# Fitting a nanobody to the helical face of a Toprim domain protein

The surface this nanobody covers is mostly helical, with exposed hydrophobic side chains bordered by acidic residues and lysines. It belongs to a Toprim domain-containing protein from unclassified Candidatus Bathyarchaeota. All structures and binding outcomes here are computed, not measured.

Target sequence: MPSIYLNRLSKEERRKLEIYRDLESLAYEMNLTLDAVIVEGSHDKATLKSLGFKIPILQVSCGRTFNQIVDDMVEKFKKVAILTDFDEEGERISRKLTELMERGGVKVDSFYRNSFKKLMKEAGLTTLESIYTLKQELFSRT

Starting nanobody: QVQLVESGGGLVQAGGSLRLSCAASGSDISLFPTGWYRQAPGKQRELVAAIVGKSFIEYADSVKGRFTLSRDNAKNTVYLQMNSLKPEDTAVYYCNVRTKDDYWGQGTQVTVSS

Numbering is sequential along each chain, with no antibody scheme applied. The binder's CDR1 lies against target L32 and T33, CDR2 spans target L26, F111 and L119, and CDR3 reaches target D35, K79 and K107. Each variant is made from the baseline, the best design so far.

## CDR3 and the helical face

The first variant combines R98Y and T99L. Binder R98 forms a salt bridge with target D109 and rests on F111, close to the like charge of K79, while binder T99 makes a backbone hydrogen bond to K79. With both changes, the binder is predicted to hold the target less firmly. No reliable pose emerges to explain why, and neither change can be blamed alone.

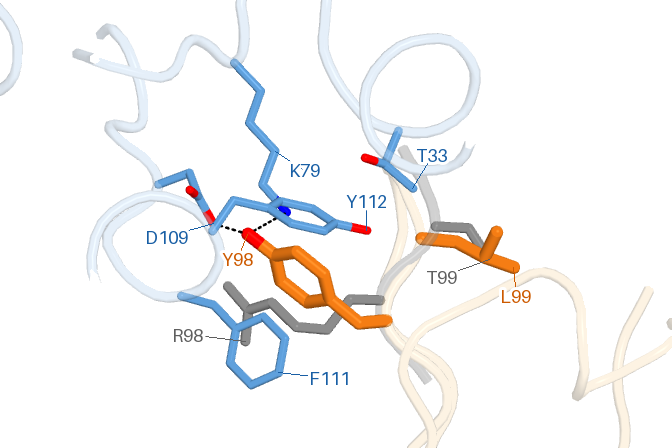
R98Y and T99L are shown with old side chains in gray, new ones in orange, and target T33, K79, D109, F111 and Y112 in blue. In every panel, a dashed line is a polar contact in that particular model; only those that persist from model to model count as bonds in the text.

F32H comes paired with E58K. Binder F32 lies against target L32 and T33, and binder E58 only grazes target F111, S115 and K118. Judged against the baseline, this variant's modelled hold is far looser. Its placement is too uncertain for contacts to identify a cause.

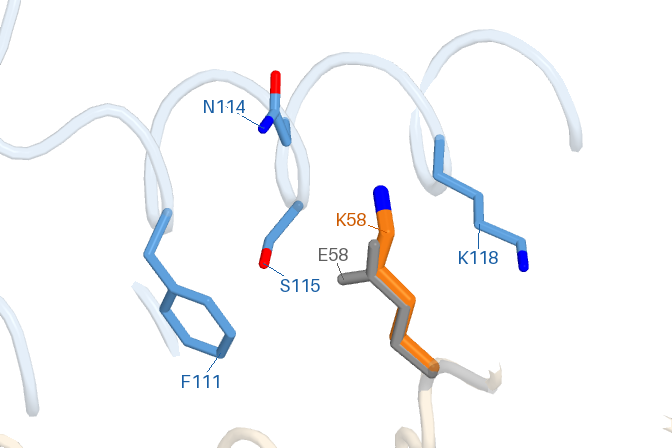
E58K is laid onto the earlier design's pose beside target F111, N114, S115 and K118.

F56V shrinks a CDR2 side chain that rests on target K118 and L119. This variant is predicted to bind more tightly and becomes the baseline. V56 keeps target L119 and picks up S115, suggesting that a compact hydrophobic group fits this helix better than a ring. Elsewhere, binder L31 meets target Y28, binder K64 is no longer near the like charge of target K118, and binder D102 loses its salt bridge to target K79.

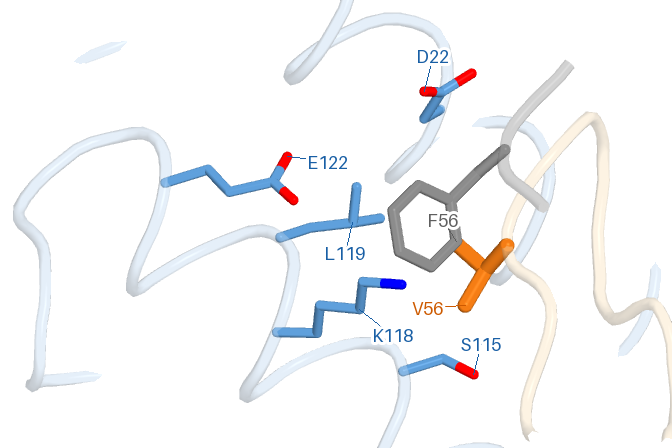
F56V is shown among target D22, S115, K118, L119 and E122.

F32L replaces the ring covering target L32 and T33 with a smaller aliphatic group. Its predicted binding falls far short of the baseline. The leucine still touches target L32 but loses T33, although binder D102 regains target K79. Hydrophobicity alone seems insufficient here, and the ring's reach probably matters.

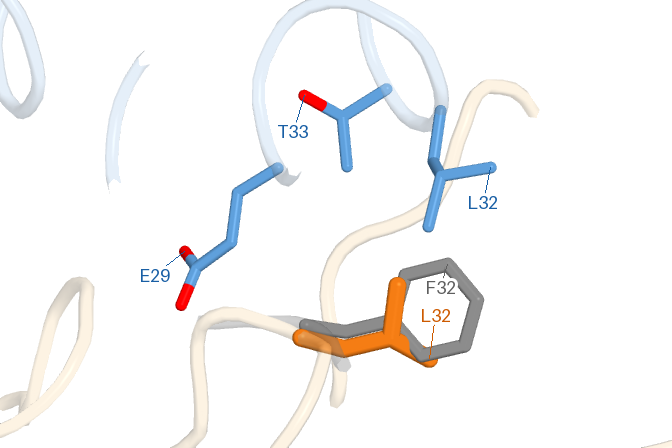
F32L appears beside target E29, L32 and T33.

G53V adds a side chain where the binder makes a backbone hydrogen bond to target E29. With valine, the binder is expected to hold the target less firmly. V53 contacts target D22, S25 and L26, but the E29 bond disappears, as do binder K54's backbone bond to target S25 and binder L31's contact with target Y28. Glycine likely lets the loop approach closely enough to make those backbone bonds.

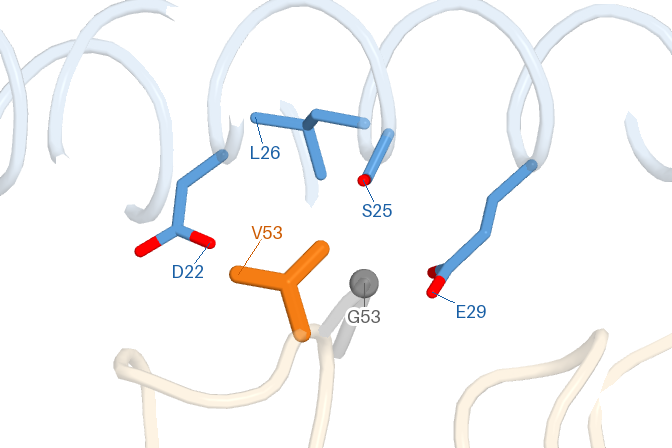
G53V is shown with target D22, S25, L26 and E29.

## The charged contacts of CDR3 and the CDR2 loop

D102A removes the binder carboxylate that pairs with target K107. Against the baseline, the computed hold is neither firmer nor looser, so aspartate stays. A102 has no lasting target contact. The salt bridge apparently adds little, as is common when water competes for exposed charges.

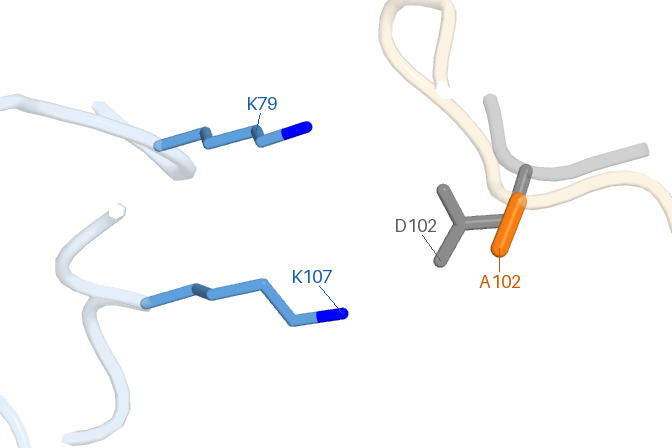
D102A appears with target K79 and K107.

G53Q and K100W are tried together. Binder G53 supplies the backbone bond to target E29, while binder K100 lies along target L32 and T33 and pairs with D35. This variant is predicted to bind far less tightly, and it has no dependable pose. Crowding at position 53 and losing the charge at 100 are both plausible causes.

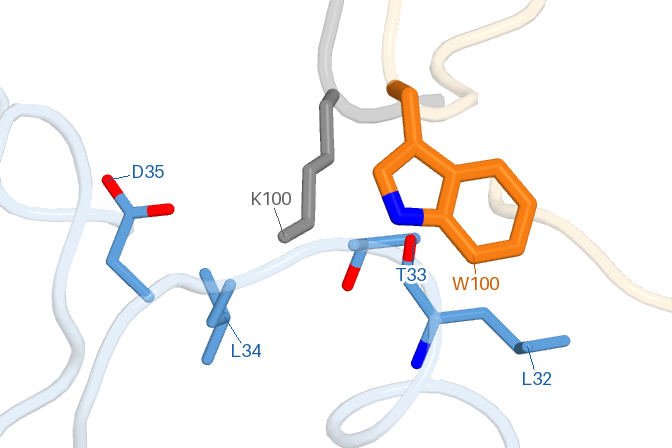
K100W is laid onto the earlier design's pose near target L32, T33, L34 and D35.

Next come I57F and D102E. Binder I57 just brushes target K118, and binder D102 pairs with target K107. Predicted binding parallels the baseline, and the pair is not kept. E102 preserves the salt bridge, while F57 makes a backbone hydrogen bond to target K118, an interaction that need not involve its ring.

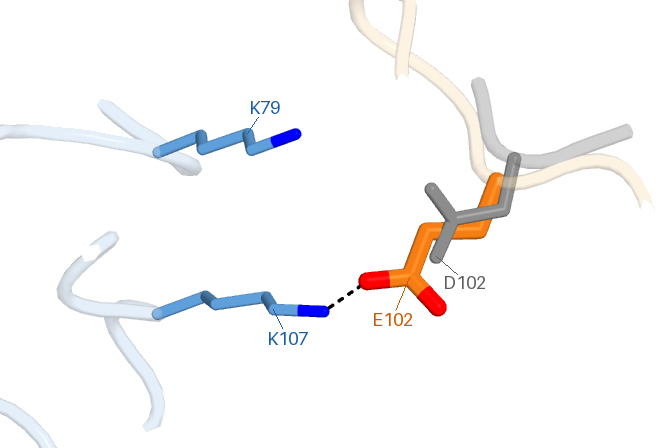
D102E is shown beside target K79 and K107.

K54G with K100S replaces two binder lysines: K54 has a backbone bond to target S25, and K100 contacts target L32, T33 and D35. With these changes, the modelled binder holds the target far less firmly and cannot be placed reliably. Glycine may loosen CDR2, and serine lacks lysine's reach and charge. Both variants that replace K100 fare badly, though neither isolates it.

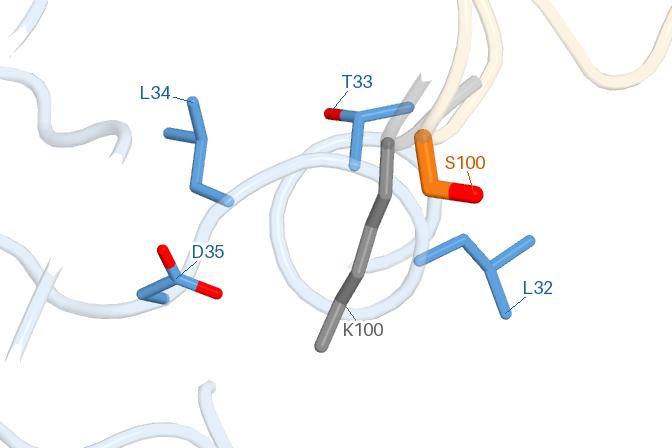
K100S appears with target L32, T33, L34 and D35.

## Where CDR1 and CDR2 meet the helices

V56N puts a polar amide where valine touches target S115 and L119. Judged against the baseline, its predicted hold is looser. N56 hydrogen-bonds to target S115 and K118 but gives up L119, while binder L31 and S55 lose target Y28 and D22, respectively. The new bonds probably fail to repay the lost packing and the cost of stripping water from the amide.

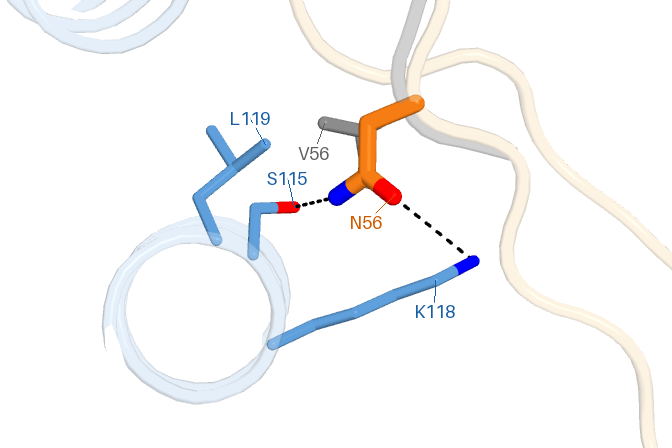
V56N is shown against target S115, K118 and L119.

L31F enlarges the CDR1 residue resting on target Y28. The variant is expected to bind about as tightly as the baseline, so leucine stays. F31 reaches both target Y28 and L32, which suggests there is room for a ring but little to gain from it.

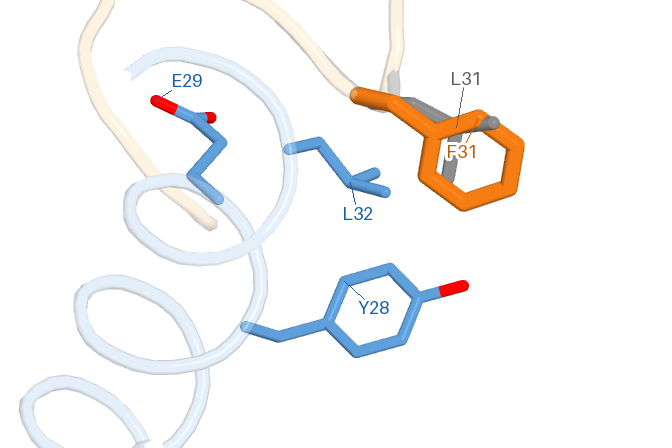
L31F appears beside target Y28, E29 and L32.

F32R swaps the ring on target L32 and T33 for a flexible, charged side chain. Its computed binding underperforms the baseline by a wide margin. There is no trustworthy pose to inspect, but together with the leucine result, this points to a need for phenylalanine's broad nonpolar face.

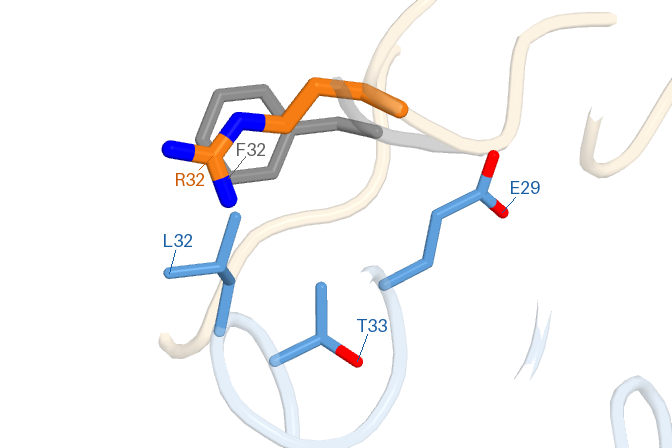
F32R is shown with target E29, L32 and T33.

S55T is combined with D102L. Binder S55 hydrogen-bonds to target D22, and binder D102 pairs with target K107. With both changes, the binder is predicted to hold the target far less firmly. T55 keeps the bond and also presses against target D22, L102 only skims target K107, and binder L31 loses target Y28. Since alanine is tolerated at 102, the missing salt bridge is an unlikely explanation on its own. Threonine's extra methyl or an exposed leucine could be responsible, but the contacts do not settle it.

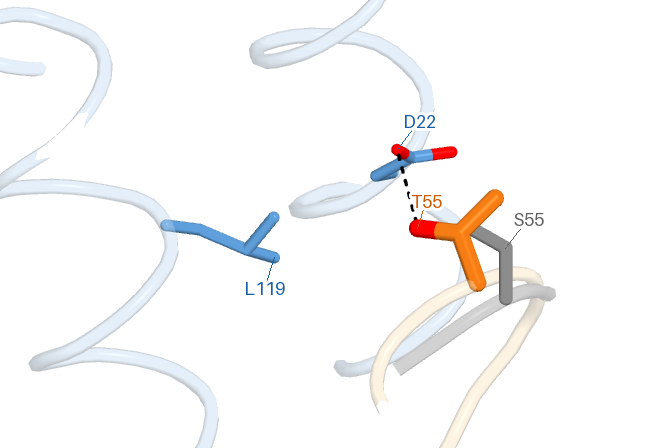
S55T appears with target D22 and L119.

K54R is paired with D102E, preserving both charges. Binder K54 has its backbone bond to target S25, and binder D102 its bridge to target K107. The modelled hold is firmer than the baseline's, and both changes carry forward. R54 keeps the S25 bond, forms salt bridges with target E18 and D22, hydrogen-bonds to the E18 backbone and lies against R21. E102 makes no persistent contact. Arginine's ability to engage several acceptors on this acidic helix is the likely explanation, though K54R is not tested alone.

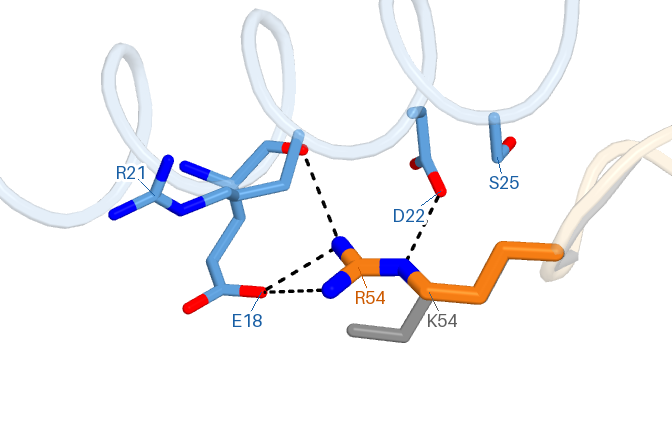
K54R is shown among target E18, R21, D22 and S25.

## Around target F111 and S115

R98Q neutralizes the binder residue that pairs with target D109, rests on F111 and sits near K79. This variant is predicted to bind more tightly and becomes the baseline. Q98 hydrogen-bonds to target K79 and K107, so relieving repulsion while bonding to those lysines probably outweighs the lost salt bridge. Binder P33 and E58 also gain contact with target F111, and binder E102 pairs with target K107, while binder F32 loses target L32.

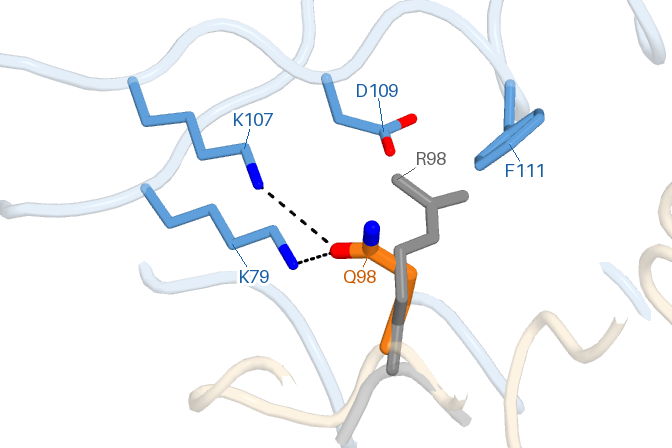
R98Q appears with target K79, K107, D109 and F111.

E58H replaces the binder glutamate now resting on target F111. Its predicted binding matches the baseline, and glutamate stays. H58 instead lies against target N114 and S115 and hydrogen-bonds to S115, apparently an even trade.

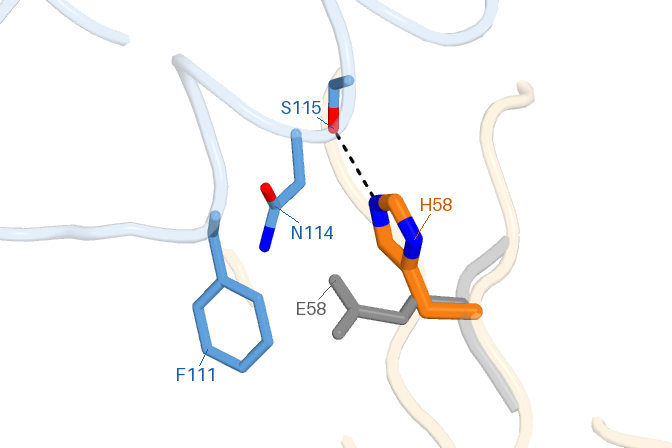
E58H is shown beside target F111, N114 and S115.

V56W places a bulky indole where valine meets target S115 and L119. With tryptophan, the binder is expected to hold the target less firmly. W56 touches target S115 and K118 but not L119. Binder I57 loses a backbone bond to target K118, and binder L31 loses target Y28, suggesting that the bulk shifts how the binder sits.

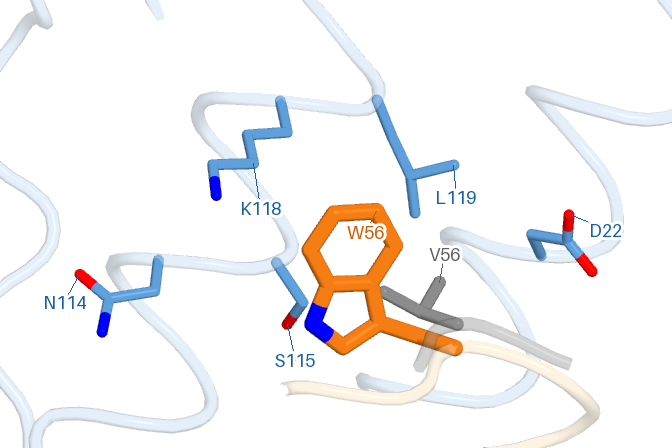
V56W appears among target D22, N114, S115, K118 and L119.

V52T exchanges a methyl for a hydroxyl on a binder residue nestled against target F111 and Y112. Judged against the baseline, the computed hold is far looser. T52 contacts target L26 and Y112, but both it and binder E58 lose target F111. Because the shape hardly changes, the likely cost is putting a polar group into a hydrophobic patch.

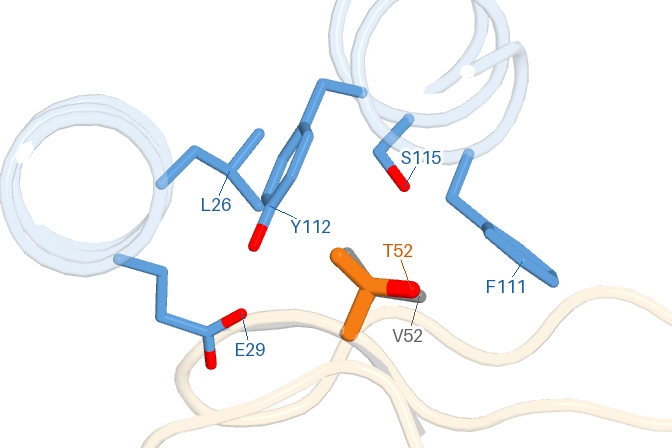
V52T is shown with target L26, E29, F111, Y112 and S115.

## The whole interface

The best design carries K54R, F56V, R98Q and D102E. It is predicted to bind far more tightly than the starting nanobody, and its interface is modelled with confidence.

Final sequence: QVQLVESGGGLVQAGGSLRLSCAASGSDISLFPTGWYRQAPGKQRELVAAIVGRSVIEYADSVKGRFTLSRDNAKNTVYLQMNSLKPEDTAVYYCNVQTKDEYWGQGTQVTVSS

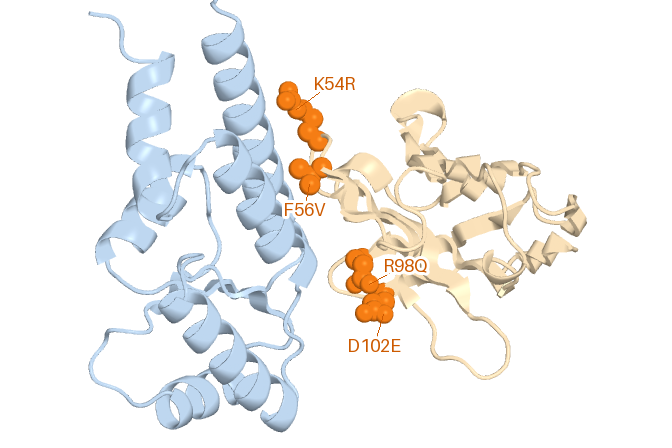
The final complex is shown with the target in pale blue, the binder in pale orange and the side chains that differ from the start as orange spheres.

The predictions favor well-fitted nonpolar side chains at three binder positions: phenylalanine at 32 against target T33, valine at 52 against target F111 and Y112, and a compact valine at 56 against target S115 and L119. Along the target's acidic helix, they favor glycine at binder 53 and probably arginine at 54, reaching target E18 and D22. Near target K79 and K107, they prefer neutral, hydrogen-bonding glutamine to arginine at binder 98.

Binder S55 and K100 look worth keeping, although that evidence comes only from paired changes. Binder positions 31, 57, 58 and 102 tolerate some substitution. The changes to avoid, by these predictions, are polar groups at 52 or 56, large rings at 56, added bulk at 53 and loss of the phenylalanine at 32.